# Side-chain substitutions in a minibinder for a Roadblock/LAMTOR2 domain

The target, a Roadblock/LAMTOR2 domain-containing protein from Actinomycetes, had this sequence: MAQNPILTELRSLRDQVTGVMETAVATVDGLLVVADTDGARPEVLSALAAATLGLGKRTGAEVGMGDLREVVIRCRGGYVIVYAVGRMGLLAVLADEGLDVPRLHVESRPTVERLDALLTQGSLN

The starting minibinder, 74 residues long, had this sequence: PSLLDLLENFDPDNQDDVEAVVNHIINTKEASRLRNRDHYIRLGFATPAQFTHRIASLRRLHARLIRDVREEHQ

A model of the two together, with the target as the first chain:
Amino acid sequence: MAQNPILTELRSLRDQVTGVMETAVATVDGLLVVADTDGARPEVLSALAAATLGLGKRTGAEVGMGDLREVVIRCRGGYVIVYAVGRMGLLAVLADEGLDVPRLHVESRPTVERLDALLTQGSLN
Amino acid sequence: PSLLDLLENFDPDNQDDVEAVVNHIINTKEASRLRNRDHYIRLGFATPAQFTHRIASLRRLHARLIRDVREEHQ
């Protein structure tokens, strides 16, 4: 098996949280890094997630709410959730409509912290 | 102009206003990716070939979004 620690983290999160279907890690400017996707086009998801996160960060700053943690897009068919991962990255999550969103927020925090460390340290060859 | 400049007096029914905002958001992100190319390659986020492919894919997305805006306003 390829030793990609980011992909390992993505697969672990999907297994840990019922309803999580597809995930991707990208830079804040929308360059795809790693995807655990099936139907989604990960480059497109990464670009849209980055634009969404950027607008979310601007909104939070404008209203004085501090640093953005995540954006939740609730659709009839499920959720698109984008977490800030440190200063450099993001985690995009596609989930079904039955997702326990508060549980995902709790369970994803250690994952986001580990992803931040991995992105900051580099060495993803 | 800044995104805030473009949003001042923004009319969502005006094709030119919508195109300007879409172009600003997308062009700002592309400029950032191009500035960061060597850094992202050193960190192992992408190979040079993957970077080129991902840029090409995102340019196709940009063209599709502008085409959709134009069709919506016909």

The site centred on a target loop comprising D29, G30, L31 and L32. Around it lay strand residues T27, V33 and M88, a helical face including E43, V44, A47 and A50, and the C-terminal stretch around L119. The binder met this surface mainly through helices 2 and 3 and the loop between them.

All structures and binding changes described here were computational predictions, not experimental observations. Each design was built from, and compared with, the best one so far, called the reference. Substitutions always refer to the binder.

## Design 1: R33Q

Binder R33, in helix 2, lay against target D29 and was hydrogen-bonded to it. Glutamine at this position was expected to enhance affinity, and the design became the reference.

Q33 kept those interactions, added a hydrogen bond to the backbone of target G30 and packed against target L31. Elsewhere, binder H53 and R54 formed a hydrogen bond and a salt bridge, respectively, with target E43, while binder K29 lost a backbone partner. The shorter, neutral amide probably fitted the loop's exposed backbone better.

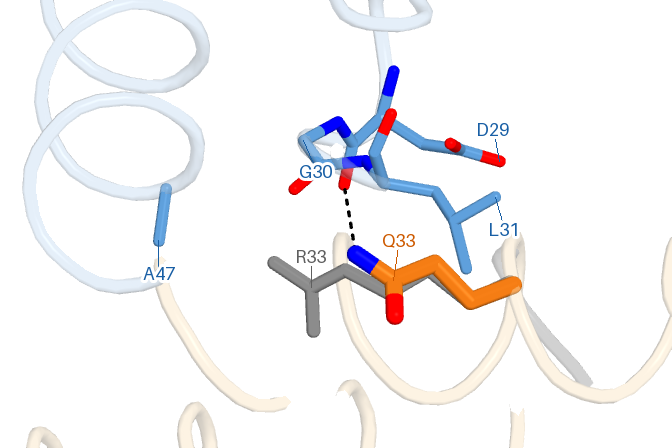
R33Q beside target D29, G30, L31 and A47, with the old side chain gray, the new one orange and target residues blue. Dashes in these pictures mark polar contacts in a single prediction; the description keeps to bonds found in a majority of the models.

## Design 2: K29L+A46V

Binder K29, in helix 2, rested on target D29 and A50, while A46, in the following loop, only grazed target L31. The pair of substitutions was predicted to be helpful, and both joined R33Q in the reference.

Binder L29 packed against target D29 and A47, and V46 made fuller contact with target L31. Better nonpolar packing plausibly outweighed the loss of hydrogen bonds from binder H53 and the Q33 backbone, although the credit could not be divided between the substitutions.

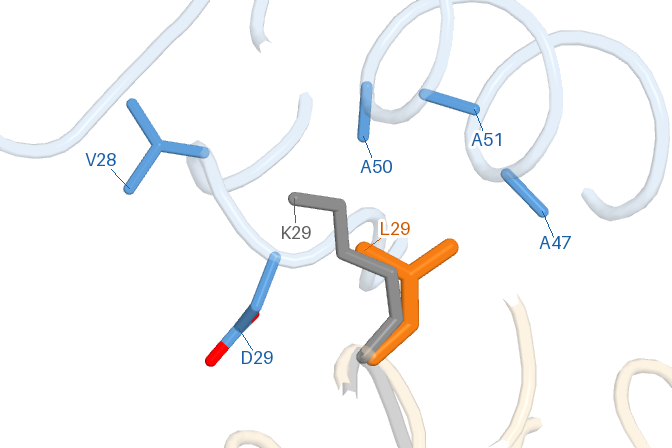
K29L near target D29, A47 and A50.

## Design 3: L29M+A31E

Binder L29 sat against target D29 and A47, whereas its helix 2 neighbour A31 had no lasting target contact. By the model, this design was about as likely to bind as the reference, which was retained.

Methionine reached the same partners as leucine, and binder E31 remained clear of the target. Binder Q33 lost its bond to target G30, while H53 regained one to target E43. A flexible hydrophobic chain appeared to be an adequate replacement for leucine.

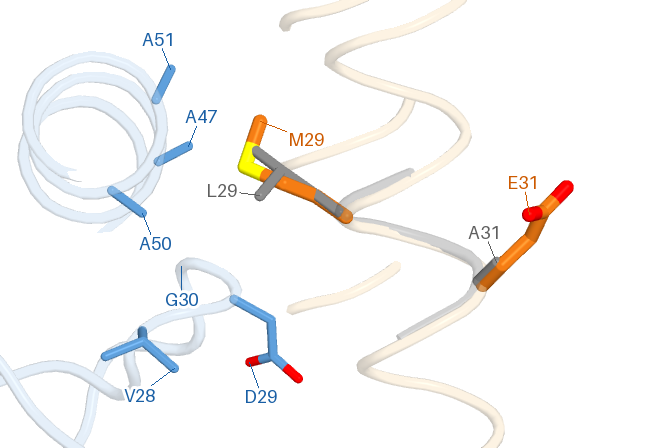
L29M+A31E, shown with target D29, A47 and A50.

## Design 4: L29R+Y40N

Alongside L29's contacts with target D29 and A47, binder Y40 in helix 2 covered target T27, D29 and L31 and hydrogen-bonded to D29. Replacing both was expected to reduce affinity greatly, and the design was discarded.

Binder R29 shifted toward target A50 and A51, bonding to the A50 backbone. N40 touched only target L31, and binder N36 also lost its hydrogen bond to target D29. Asparagine was probably too short to replace tyrosine's ring and hydroxyl, though placing arginine among alanines may have contributed.

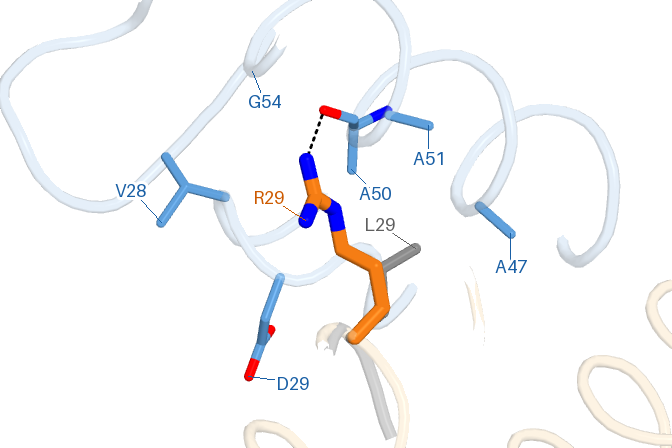
L29R near target D29, A47, A50 and A51.

## Design 5: L29M+L43A

Methionine again replaced binder L29, over target D29 and A47. At the end of helix 2, L43 touched target G122 and shared a backbone hydrogen bond with target S123. The combination was predicted to be harmless but offered no gain, so the reference stood.

M29 kept only target D29. A43 still touched target G122, and its backbone bond moved to target L124. Because this edge relied partly on main-chain contact, a large side chain seemed dispensable.

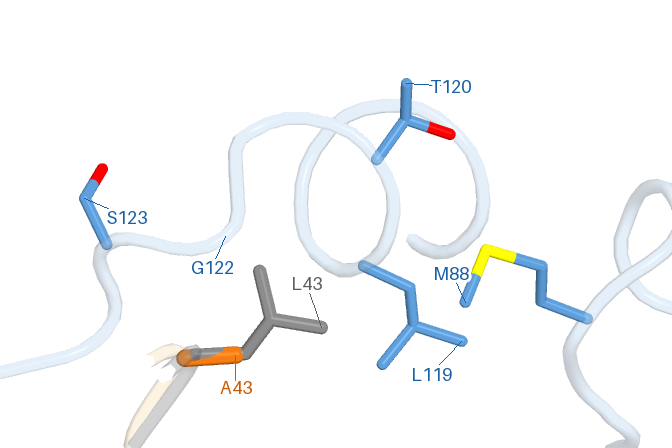
L43A beside target L119, G122 and S123.

## Design 6: N9D+R42K

Binder loop residue N9 made no persistent target contact, and R42 in helix 2 just brushed target S123. Expected affinity was essentially unchanged, and neither substitution was kept.

Neither new side chain engaged the target steadily, as might be expected of positions outside the core of the interface.

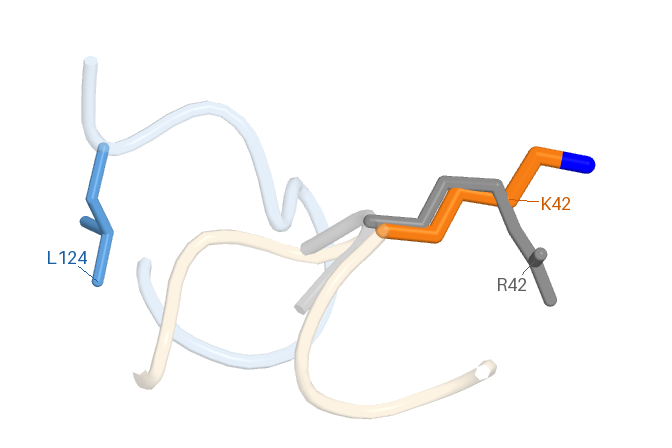
R42K with target L124.

## Design 7: R54P

Binder R54, in helix 3, packed on target L31 and L32, hydrogen-bonded to the L32 backbone and formed a salt bridge with target E43. Proline was predicted to be harmful and was rejected.

P54 retained only the contact with target L31, and binder Q33 lost its bond to target G30. Proline could supply neither arginine's reach nor its charge, and it may also have strained the helix.

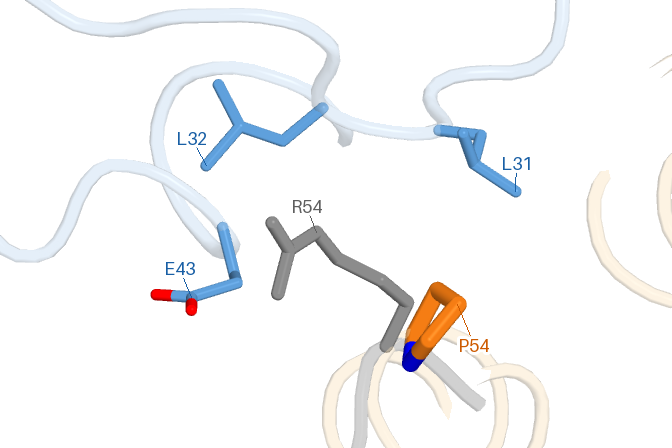
R54P facing target L31, L32 and E43.

## Design 8: R64K

Binder R64, further along helix 3, lay close to the similarly charged target R41. Lysine left the design no more or less likely to bind, by the model, and the reference remained.

K64 made only glancing contact with target R41. It preserved the positive charge, so the comparison said little about whether repulsion mattered here.

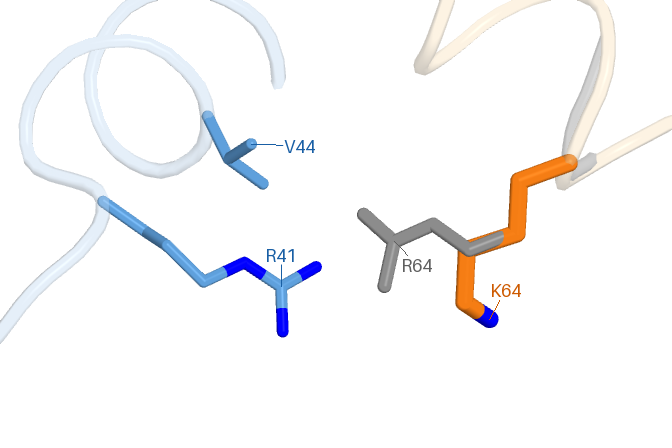
R64K near target R41 and V44.

## Design 9: L3W+L29I

Binder L3, in helix 1, grazed target L55, while L29 lay on target D29 and A47. These substitutions were expected to reduce affinity and were not carried forward.

W3 packed against target L55, but I29 exchanged both of leucine's partners for target A51. Isoleucine branches close to the backbone and may have fitted less well, although an effect of the bulky tryptophan could not be excluded.

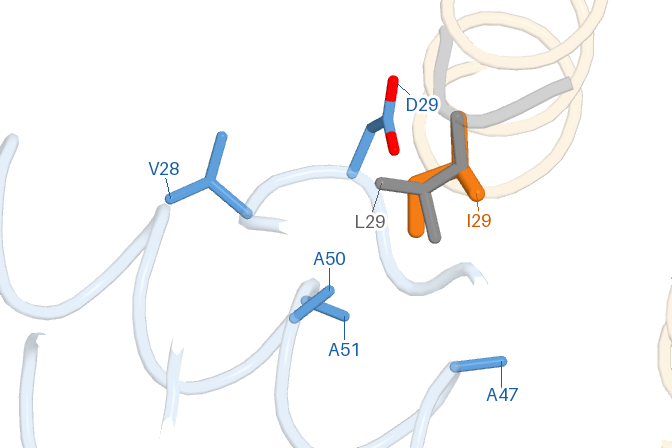
L29I near target D29, A47 and A51.

## Design 10: Y40Q+R64Y

Binder Y40 spanned target T27, D29 and L31, with a hydrogen bond to D29, and R64 neighboured target R41. The model rated this design far less likely to bind, and it was dropped.

The complex could not be placed reliably, so no new contacts could be assigned. Together with design 4, the result suggested that an amide could not replace tyrosine at position 40, but neither design tested that position alone.

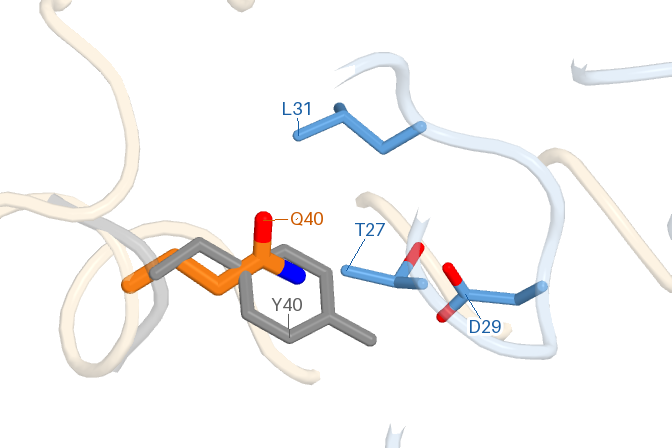
Y40Q with target T27, D29 and L31, the variant overlaid on the earlier design's pose.

## Design 11: L29V+F51L

Binder L29 contacted target D29 and A47, and F51 in helix 3 rested on target L31. Shrinking both side chains was predicted to be very harmful, leaving the reference in place.

V29 lost target A47 and scarcely reached target D29, whereas L51 still packed on target L31. The contacts pointed to valine's short reach, though removing the aromatic ring could also have weakened the binder's own packing.

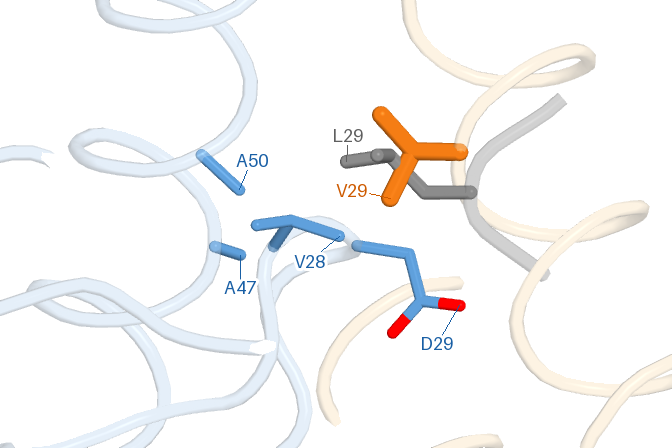
L29V near target D29, A47 and A50.

## Design 12: I25T+F51H

Binder I25, in helix 2, lightly touched target A51, and binder F51 lay against target L31. No appreciable change in affinity was expected, and the substitutions were set aside.

T25 and H51 preserved the respective contacts. A flat ring, even a polar one, apparently sufficed at position 51.

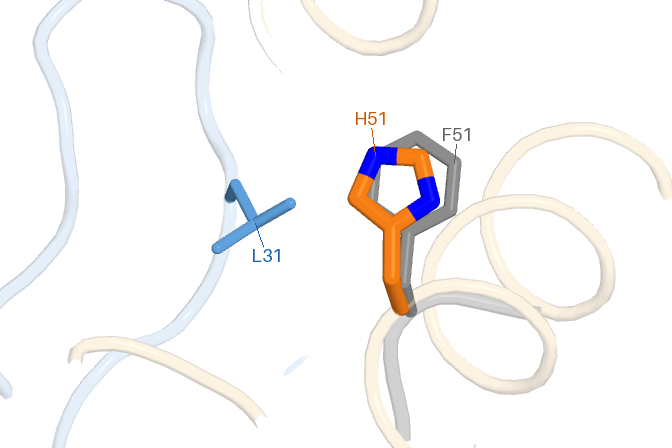
F51H against target L31.

## Design 13: L43K+H73F

Binder L43 touched target G122 and bonded through its backbone to target S123, while H73, at the end of helix 3, had no stable target partner. The pair was predicted to be harmless without being helpful, and was not adopted.

K43 kept the backbone bond and traded packing on target G122 for hydrogen bonds to the backbones of target L119 and T120. F73 stayed away from the interface. Position 43 again appeared tolerant, perhaps because it lay at the rim.

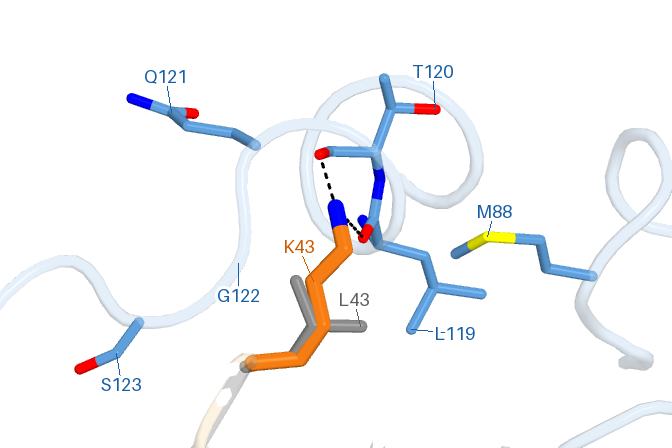
L43K beside target L119, T120, G122 and S123.

## Design 14: Q33I+R54H

Binder Q33 hydrogen-bonded to the backbones of target D29 and G30, while R54 bonded to the target L32 backbone and paired with target E43. By the model, the substituted design was less likely to bind, so the reference was kept.

I33 packed on target D29 and L31 but made no hydrogen bonds. H54 packed on target L31, L32 and E43 and bonded to the target G30 backbone, but the salt bridge was gone. Packing probably failed to compensate for the lost polar interactions, with each position's share unresolved.

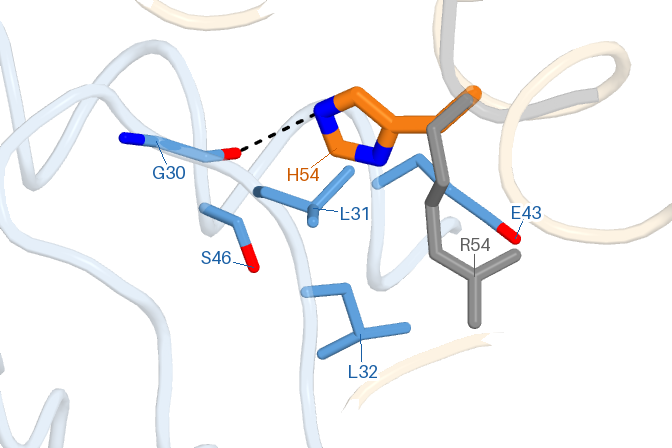
R54H facing target G30, L31, L32 and E43.

## Design 15: H73F

Binder H73, which had no regular contact with the target, was now replaced alone. The substitution was predicted to be neutral and was not retained.

F73 likewise found no partner, so its added hydrophobicity presumably had nothing on the target to act upon.

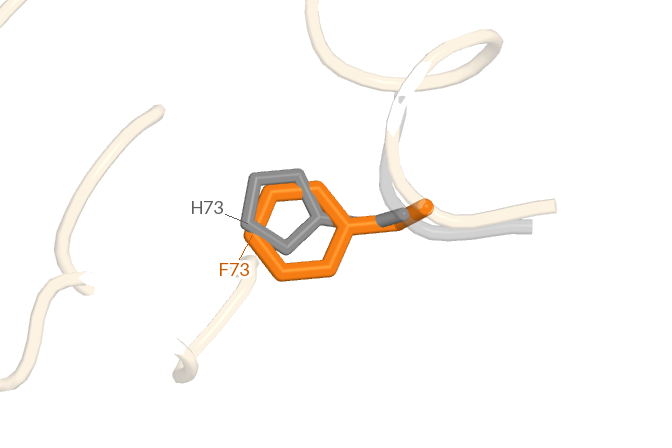
H73F, with no target residue near enough to be drawn.

## Design 16: L3I+F45K

Binder L3 made marginal contact with target L55, and loop residue F45 nestled among target T27, V33, M88 and L119. The substitutions were expected to reduce affinity and were rejected.

I3 packed on target R58. K45 kept target V33 and L119 and bonded to the backbones of target L118 and Q121, but lost T27 and M88. A charged chain probably filled this largely nonpolar patch less well than a ring, though L3I was not tested separately.

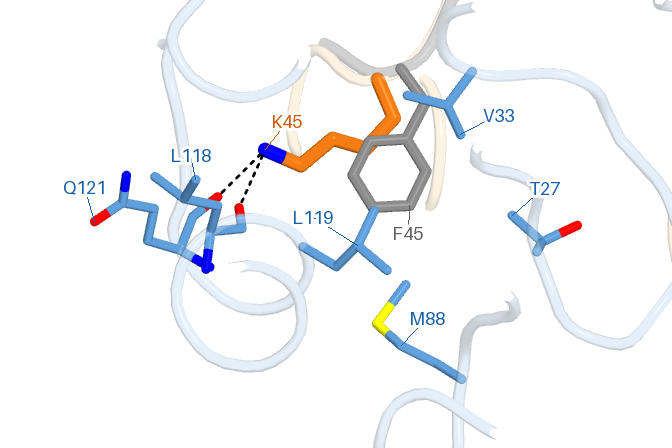
F45K among target T27, V33, M88 and L119.

## The final design and the preferences of the target

The best design overall was design 2, carrying K29L+R33Q+A46V, and it was predicted to be far more likely to bind than the starting protein. Its sequence was: PSLLDLLENFDPDNQDDVEAVVNHIINTLEASQLRNRDHYIRLGFVTPAQFTHRIASLRRLHARLIRDVREEHQ

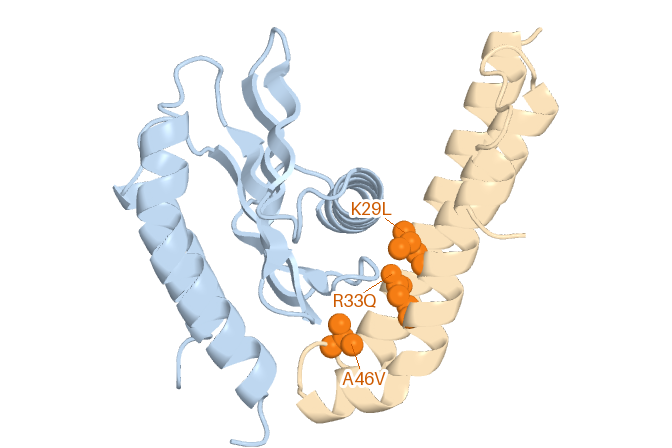
The final complex, with the target pale blue, the binder pale orange and side chains differing from the start as orange spheres.

The predictions favored a binder that surrounded the target's D29–L32 loop with both hydrogen bonds and close packing. Binder S32, N36 and Y40 bonded to target D29, glutamine at 33 engaged the loop's backbone, and arginine at 54 linked the target L32 backbone to E43. On the nonpolar side, the model favored leucine or methionine at binder position 29, phenylalanine at 45, and valine at 46 with a ring at 51 against target L31.

Binder positions 9, 31, 42, 43 and 73 tolerated change without predicted benefit. The results argued against proline at 54 and, less conclusively because the substitutions came in pairs, against amides at 40, lysine at 45, arginine or β-branched residues at 29, and giving up the hydrogen bonds at 33 together with the salt bridge at 54.